# Fitting an antibody to the loops of a DUF2958 protein

A phenylalanine on a loop is the landmark of this binding site. It belongs to a DUF2958 domain-containing protein from Flavobacteriaceae, and both chains of the starting antibody Fv gather around it. All structures and binding effects here are computed estimates that experiments would have to confirm.

Target: MKLINDELTKRFKEVGRQNKNPLVIAKFFDPAGSATWYATEYDGETNICFGYVTGLAFDEWGSFSITELEAIKRPFGLTIERDIHFKEIPFNTLMNTNF

Starting design: VH: EVQLVESGGGLIQPGGSLRLSCVVSGFTVSSNVMSWIRQAPGKGLEWVSVIIPSGSTFYADSVKGRFTISRDSSQNTLYLQMNSLRAEDTAVYYCARVLSPDDAWGQGTLVTVSS VL: DIQMTQSPSPLSASVGDRVTITCQASQDIILMLNWYQQKPGKAPKLLIHDASSLQAGVPSRFSGSGSGTDFTFTISSLQPEDIATYYCQQMSGNTMTFGGGTKVEIK

Computed backbone of the complex, before any changes:
Amino acid sequence: MKLINDELTKRFKEVGRQNKNPLVIAKFFDPAGSATWYATEYDGETNICFGYVTGLAFDEWGSFSITELEAIKRPFGLTIERDIHFKEIPFNTLMNTNF
Amino acid sequence: EVQLVESGGGLIQPGGSLRLSCVVSGFTVSSNVMSWIRQAPGKGLEWVSVIIPSGSTFYADSVKGRFTISRDSSQNTLYLQMNSLRAEDTAVYYCARVLSPDDAWGQGTLVTVSS
Amino acid sequence: DIQMTQSPSPLSASVGDRVTITCQASQDIILMLNWYQQKPGKAPKLLIHDASSLQAGVPSRFSGSGSGTDFTFTISSLQPEDIATYYCQQMSGNTMTFGGGTKVEIK
Repeated sequence: MKLINDELTKRFKEVGRQNKNPLVIAKFFDPAGSATWYATEYDGETNICFGYVTGLAFDEWGSFSITELEAIKRPFGLTIERDIHFKEIPFNTLMNTNF
Repeated sequence: EVQLVESGGGLIQPGGSLRLSCVVSGFTVSSNVMSWIRQAPGKGLEWVSVIIPSGSTFYADSVKGRFTISRDSSQNTLYLQMNSLRAEDTAVYYCARVLSPDDAWGQGTLVTVSS
Repeated sequence: DIQMTQSPSPLSASVGDRVTITCQASQDIILMLNWYQQKPGKAPKLLIHDASSLQAGVPSRFSGSGSGTDFTFTISSLQPEDIATYYCQQMSGNTMTFGGGTKVEIK
């Protein structure tokens, strides 16, 4: 599945770099596991996002490659997916702000 | 609350057919990886079939060509059509959401194939 | 289909013992292996996915390791409530084959 479309590319560019309590613009997830990627920034030249990753060894902020996510193969031909029902939301609101 | 309720089990002669149903609440069947798993009395777990969100289906070799997994999104229900039943198909059949951070299983429905 | 060979079966141990169960796949399954617990009369419960990833709410005394064809499930200190049958399950090759199971009993 293509994780970032033209609409998202435009939206990431409109929002730009973010600081405290960033807007989460897109959500990607492993349909065969627990990993979730909450994207707040995206660089179309490098195909790299910045965001918050949950459900791996640690929940943490960092950069992740869309190219690498699109290449992941899971059981039964499953791949990393974009949550098409996800509505953008400030990070602290999404996490119920218990930082 | 997540609930999976299987039904349709019973006693049938070899060569017969049954359709099992699994009515789901608390999550959407068509958005999840759903499976049938069976367990013969006093025996281990045996995977039967899986359907993934795209609608692609996969089967254990022991049931391929005889069993069909399907779903009905409007009824939020998973099905297993079992044809050409054999004595070795006798088992409790579980409906399950699999490959998820929160697996979920029904209580099972007993299918007995006896001449 | 990928065959899964699980040992020992059965297993007797005392409360507090370290319990080890192994599972061997007939071909390389990378990390695509789950561990389930089943108590009598109950549906199975997933404990560990992708060889070593603990499900939420599963006690830390449970662990898994291995890759490729050889996998290990460990209970670091057996508790009375851990009496159950444990199954490995591979999720590679478009199938989900279970091992034969290991019944863990208190001696």

H: and L: mark the antibody's heavy and light chains, and residues without a prefix belong to the target. Numbering runs sequentially along each chain.

At the start, H:Val50, H:Ile52, H:Phe58, H:Leu99, L:Asn94 and L:Met96 surround that phenylalanine, Phe76. Nearby, L:Met91 meets Pro75 and L:Asp50 forms a salt bridge with Arg74, while CDR-H3 reaches a second loop at Ala32, Gly33 and Ser34. Each design is made from, and compared with, the best so far, called the working design.

1. Q: H:Phe58 rests against Phe76, and H:Pro101 against Gly33 and Ser34. Would H:F58K with H:P101K leave binding unaffected? A: No, predicted binding drops sharply. The complex cannot be modelled reliably, so the new contacts are unknown. Putting charges at two nonpolar contacts is a plausible cause, though neither lysine can be singled out.

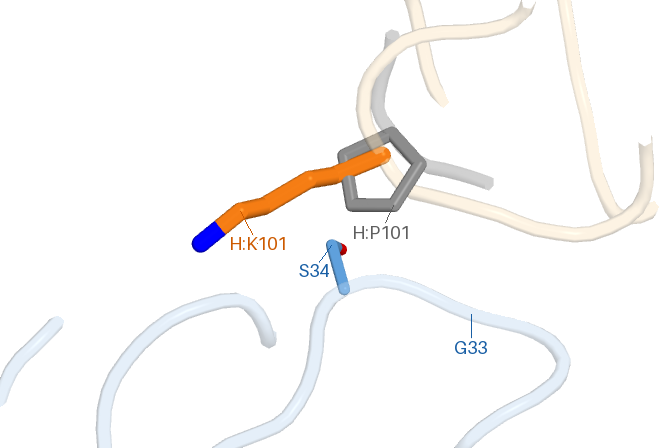
H:P101K beside Gly33 and Ser34, with the old side chain in gray, the new one in orange and target residues in blue. Only one of the repeated predictions is pictured each time, with dashes for its possible hydrogen bonds; only those that persist from model to model count as bonds in the text.

2. Q: L:Gly93, in CDR-L3, has no consistent contact with the target. How would L:G93A change engagement? A: Predicted engagement is essentially unchanged. Alanine finds no partner either, so its extra methyl group probably has little to contribute. Glycine stays.

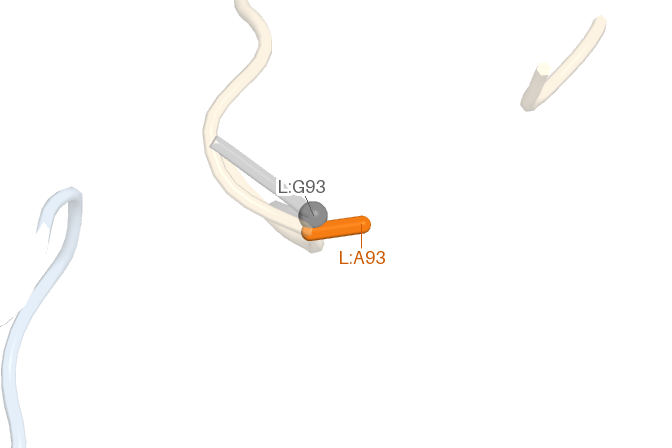
L:G93A, with no target residue close enough to draw.

3. Q: H:Pro53, in CDR-H2, just grazes Leu78. How does H:P53W stack up against the working design? A: Roughly level in predicted binding, and it is not kept. Tryptophan lies against both Pro31 and Leu78. The added contact brings no clear gain, perhaps because losing proline's rigidity offsets it.

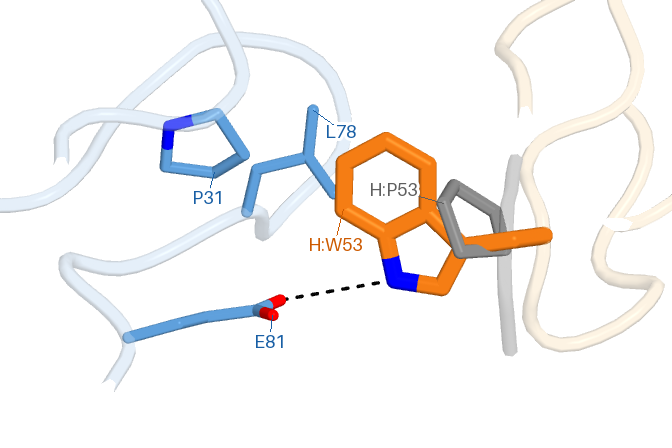
H:P53W with Pro31, Leu78 and Glu81.

4. Q: H:Phe58 touches Phe76, while H:Leu99 in CDR-H3 spans Ala32, Pro75 and Phe76. Does H:F58Y with H:L99M weaken or strengthen the grip? A: It weakens the predicted grip. Both replacements keep the same partners, so the contacts do not explain the loss. Burying tyrosine's hydroxyl group could carry a cost, but this pair does not isolate it.

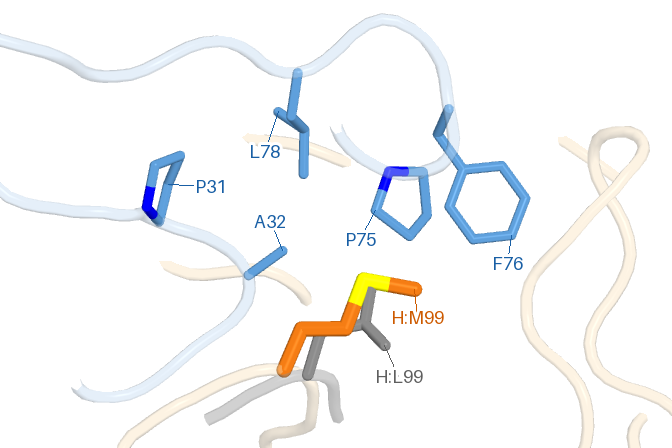
H:L99M among Pro31, Ala32, Pro75, Phe76 and Leu78.

5. Q: L:Ile29, in CDR-L1, makes no lasting target contact. Is L:I29D likely to harm binding? A: No, it is predicted to help greatly, and this becomes the working design. The aspartate makes no lasting contact either, but the interface shifts. L:Leu31 now lies along Lys73, Arg74 and Pro75, while H:Leu99, L:Asn94 and L:Met96 ease away from Phe76. The gain appears indirect: aspartate may reshape its loop, or its negative charge may favor an approach to the positive Lys73 and Arg74.

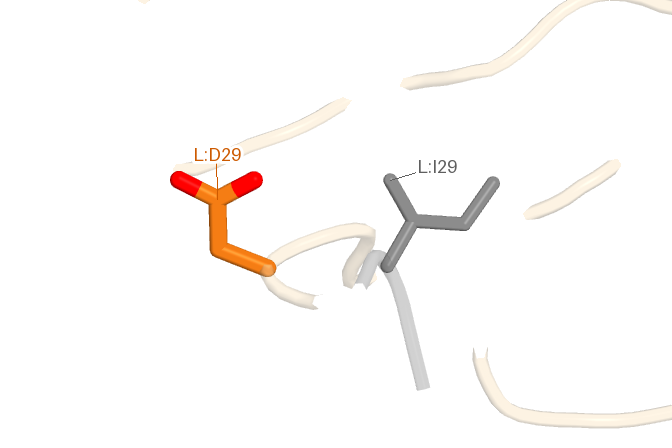
L:I29D, with the old binder laid onto the new pose and no target residue close enough to draw.

6. Q: In the new pose, H:Phe58 still meets Phe76, and L:Gly93 shares a backbone hydrogen bond with it. Is it true that H:F58V with L:G93T would leave binding unaffected? A: Yes, predicted binding is about the same, and neither is kept. Valine still reaches Phe76, though framework residue H:Trp47 loses its contact there. Threonine preserves the hydrogen bond, as suits an interaction between main-chain atoms.

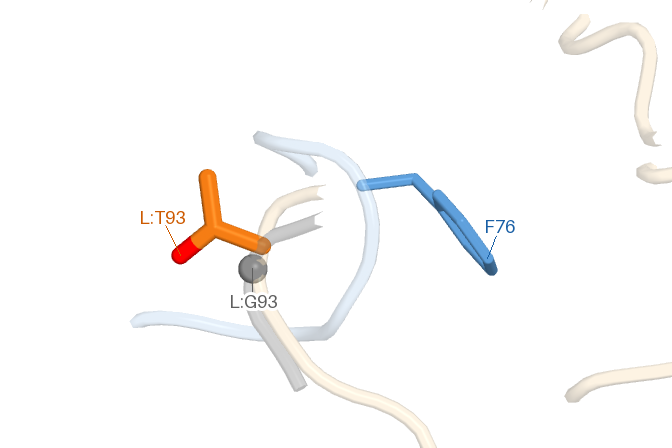
L:G93T next to Phe76.

7. Q: H:Ile52, in CDR-H2, now only brushes Phe76. How would H:I52K change engagement? A: Computed engagement stays much the same, and isoleucine remains. Lysine lies against Phe76 and hydrogen bonds to its backbone. The cost of drawing a charged, flexible side chain out of water may cancel that benefit.

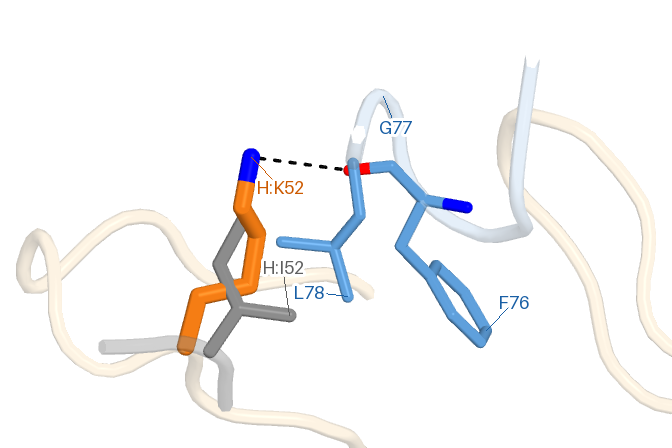
H:I52K with Phe76, Gly77 and Leu78.

8. Q: L:Asp50, in CDR-L2, pairs with Arg74, and L:Asn94 skims Phe76. How does L:D50S with L:N94V compare with the working design? A: It falls behind in predicted binding. Serine loses the salt bridge, and L:His49 loses its hydrogen bond to the Ala32 backbone. Valine still only skims Phe76, although L:Met96 regains contact there. The missing charge pair is the likeliest cause, but the mutations are not tested separately.

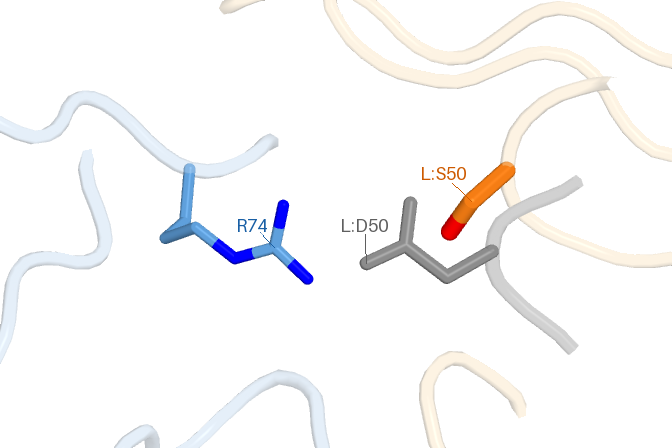
L:D50S beside Arg74.

9. Q: L:Ser92, in CDR-L3, shares a backbone hydrogen bond with Phe76. Does L:S92Y weaken or strengthen the grip? A: The modelled grip weakens. Tyrosine holds no steady contact, the hydrogen bond disappears, and L:Leu31 leaves Lys73 and Arg74. Contacts gained elsewhere with Phe76 and Leu78 do not make up for this. The bulky ring may disturb how the light chain sits.

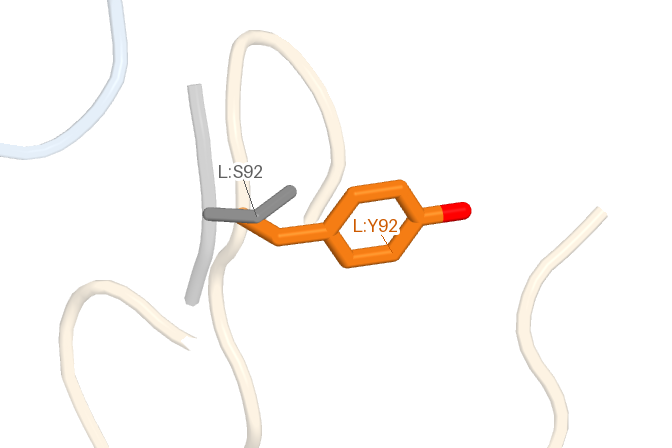
L:S92Y, with no target residue within drawing range.

10. Q: L:Met96, also in CDR-L3, lightly touches Phe76. Is L:M96K likely to be harmful? A: Yes, binding is predicted to fall. Lysine touches the ring just as lightly, so the likely difficulty is a charge in nonpolar surroundings with no acidic target partner.

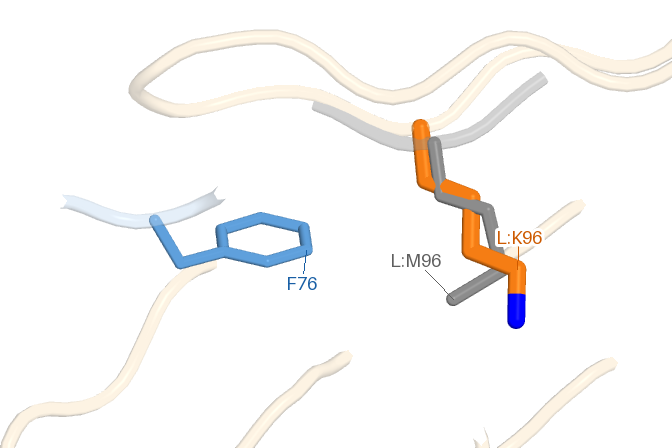
L:M96K near Phe76.

11. Q: H:Phe58 contacts Phe76, and H:Pro101 sits against Gly33. Would H:F58L with H:P101H leave binding unaffected? A: No, predicted binding drops. Leucine keeps the Phe76 contact, but histidine scarcely reaches Gly33. H:Trp47 leaves Phe76 as H:Val33 and H:Leu99 meet it, and L:Leu31 gains a backbone hydrogen bond to Arg74. The more polar histidine may suit this spot poorly, though either mutation could be responsible.

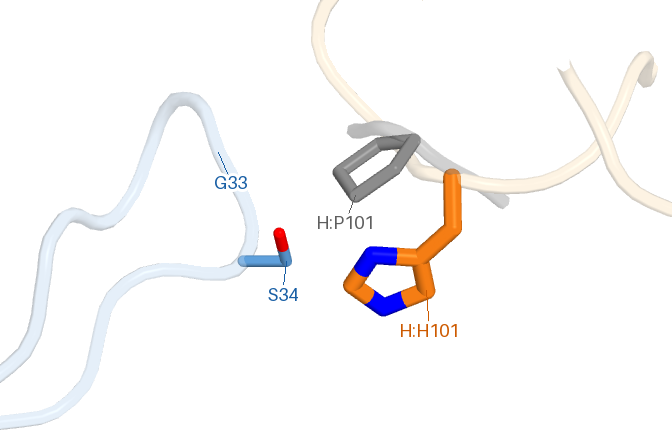
H:P101H with Gly33 and Ser34.

12. Q: L:Leu31 lies along Lys73, Arg74 and Pro75, and L:Asp50 bridges to Arg74. How would L:L31F with L:D50N change engagement? A: Predicted engagement weakens greatly. Phenylalanine keeps Arg74 and Pro75 but misses Lys73, and asparagine makes no salt bridge. Among other shifts, the bond from L:His49 to Ala32 goes again. Asparagine has nearly aspartate's shape, which suggests that the charge matters, although the larger ring may share the blame.

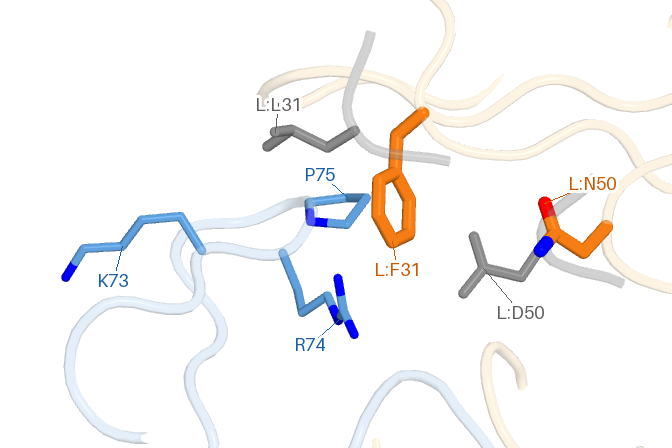
L:L31F and L:D50N with Lys73, Arg74 and Pro75.

13. Q: H:Leu99 now touches Ala32, Pro75 and Leu78, while L:Ser92 bonds to the Phe76 backbone. How does H:L99Y with L:S92L stack up? A: Far behind the working design in predicted binding. Tyrosine adds contact with Phe76 and a backbone hydrogen bond with Gly33, and leucine preserves the bond to Phe76. However, L:Leu31 loses Lys73, and L:Met91 loses Phe76 as L:Met96 gains it. Two larger side chains may strain the fit even as they add contacts.

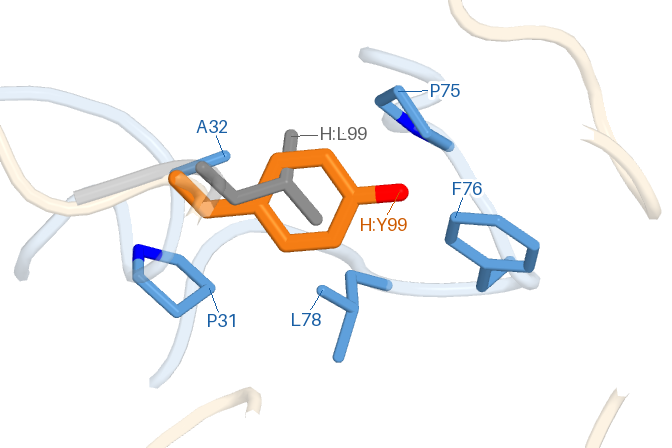
H:L99Y among Pro31, Ala32, Pro75, Phe76 and Leu78.

14. Q: H:Pro101 rests on Gly33. Does H:P101L weaken or strengthen the grip? A: Neither, the predicted grip is essentially unchanged, and proline stays. Leucine covers Gly33 and Ser34, and L:Met96 closes on Phe76. Another nonpolar side chain can apparently stand in for the proline ring.

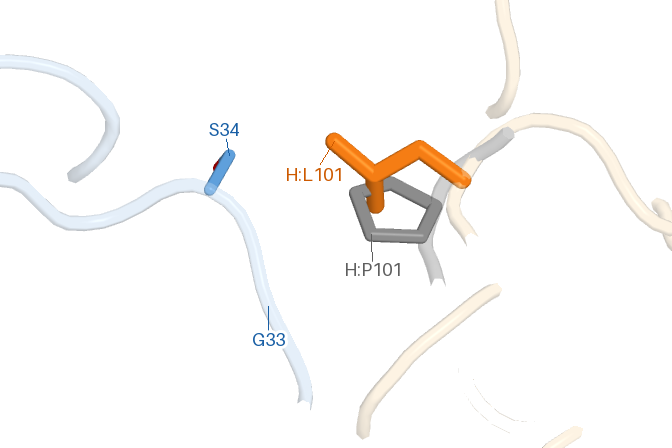
H:P101L beside Gly33 and Ser34.

15. Q: H:Ser100, in CDR-H3, has no stable target contact, and L:Ser92 has its backbone bond to Phe76. Is H:S100T with L:S92T likely to be harmful? A: No, predicted binding improves, and both join L:I29D in the working design. H:Thr100 reaches Ala32, L:Thr92 keeps the bond, and L:Met96 settles against Phe76. Threonine retains serine's hydroxyl and adds a methyl group, which may fill a small gap or steady a loop. The credit belongs to the pair.

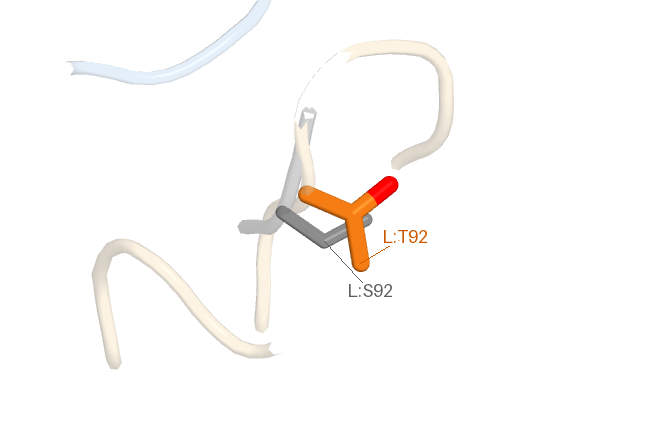
L:S92T, with no target residue near enough to show.

16. Q: H:Val50, in CDR-H2, sits against Phe76. Is it true that H:V50H would leave binding unaffected? A: No, computed binding drops steeply. Histidine still touches Phe76, but H:Trp47 and L:Met96 lose their hold on it. A larger, more polar side chain probably distorts the pocket around the ring.

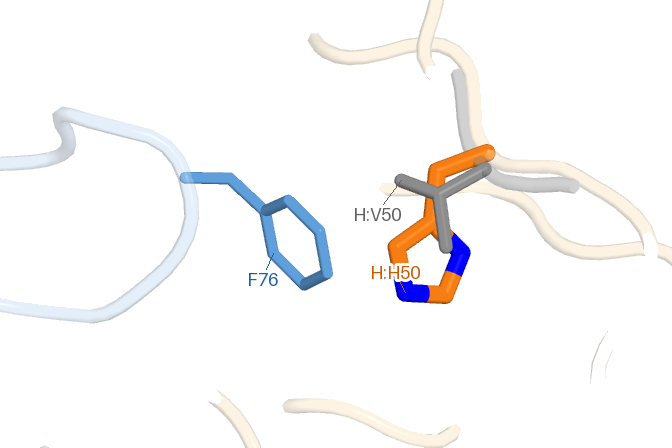
H:V50H next to Phe76.

17. Q: L:Leu31 runs alongside Lys73, Arg74 and Pro75. How would L:L31D change engagement? A: Predicted engagement is much weaker. Aspartate retains only Pro75, L:Met32 loses that proline, and L:Thr92 loses its bond to Phe76. Lysine and arginine have long hydrocarbon stems below their charged tips, and leucine probably fits against these in a way that a short carboxylate cannot.

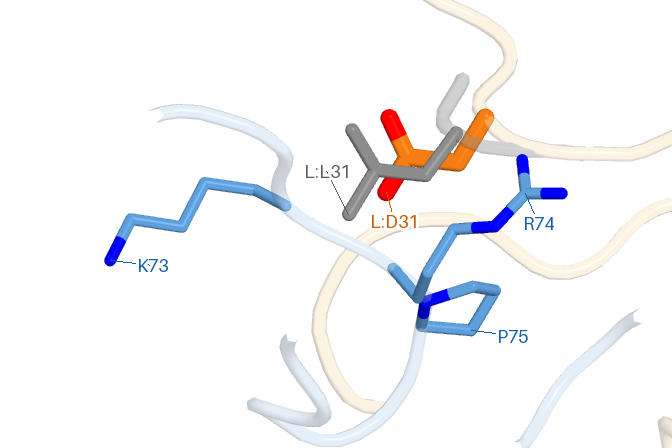
L:L31D with Lys73, Arg74 and Pro75.

18. Q: H:Leu99 contacts Ala32, Pro75 and Leu78. How does H:L99M alone compare with the working design? A: Roughly level in predicted binding, so leucine stays. Methionine, similarly sized and nonpolar, keeps those partners and adds Phe76. This points toward H:F58Y as the trouble in design 4, although the working design has changed since then.

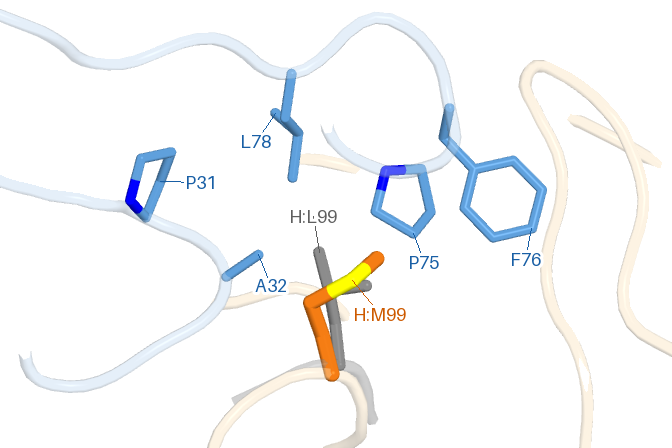
H:L99M with Pro31, Ala32, Pro75, Phe76 and Leu78.

The best overall is design 15, which carries L:I29D, H:S100T and L:S92T and is predicted to bind far better than the start.

Final design: VH: EVQLVESGGGLIQPGGSLRLSCVVSGFTVSSNVMSWIRQAPGKGLEWVSVIIPSGSTFYADSVKGRFTISRDSSQNTLYLQMNSLRAEDTAVYYCARVLTPDDAWGQGTLVTVSS VL: DIQMTQSPSPLSASVGDRVTITCQASQDDILMLNWYQQKPGKAPKLLIHDASSLQAGVPSRFSGSGSGTDFTFTISSLQPEDIATYYCQQMTGNTMTFGGGTKVEIK

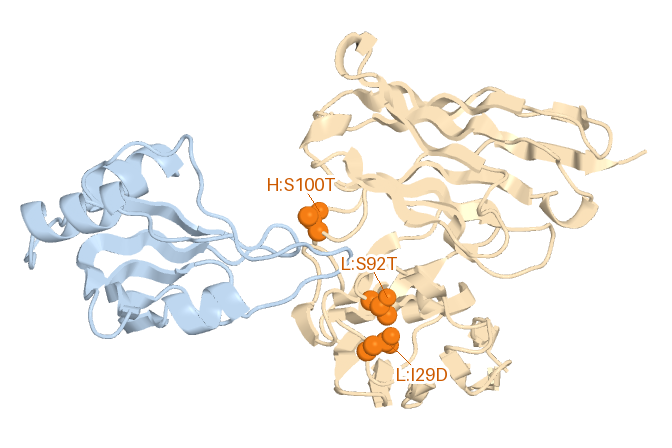
The final complex, with the target in pale blue, the binder in pale orange and side chains that differ from the start as orange spheres.

What does this target want from a binder? The predictions favor a nonpolar pocket for Phe76, lined by H:Trp47, H:Val50, H:Phe58, L:Met91 and L:Met96, with backbone hydrogen bonds from L:Thr92 and L:Gly93. Beside it, they favor leucine at L:31 along Lys73 to Pro75, and aspartate at L:29 despite its lack of direct contact. An acid at L:50 to pair with Arg74 also looks valuable, though it is only ever replaced alongside another mutation.

At the Ala32 loop, where L:His49 bonds to the backbone, the predictions favor moderate nonpolar side chains: leucine or methionine at H:99, and proline or leucine at H:101. Threonines at H:100 and L:92 are favored as a pair.

The predictions argue against histidine at H:50 or lysine at L:96 in the pocket, bulky residues at L:92, and an acid at L:31, however tempting its positive neighbors. They give little reward for extra contacts alone, and favor changes that keep the light chain seated along Lys73 to Phe76.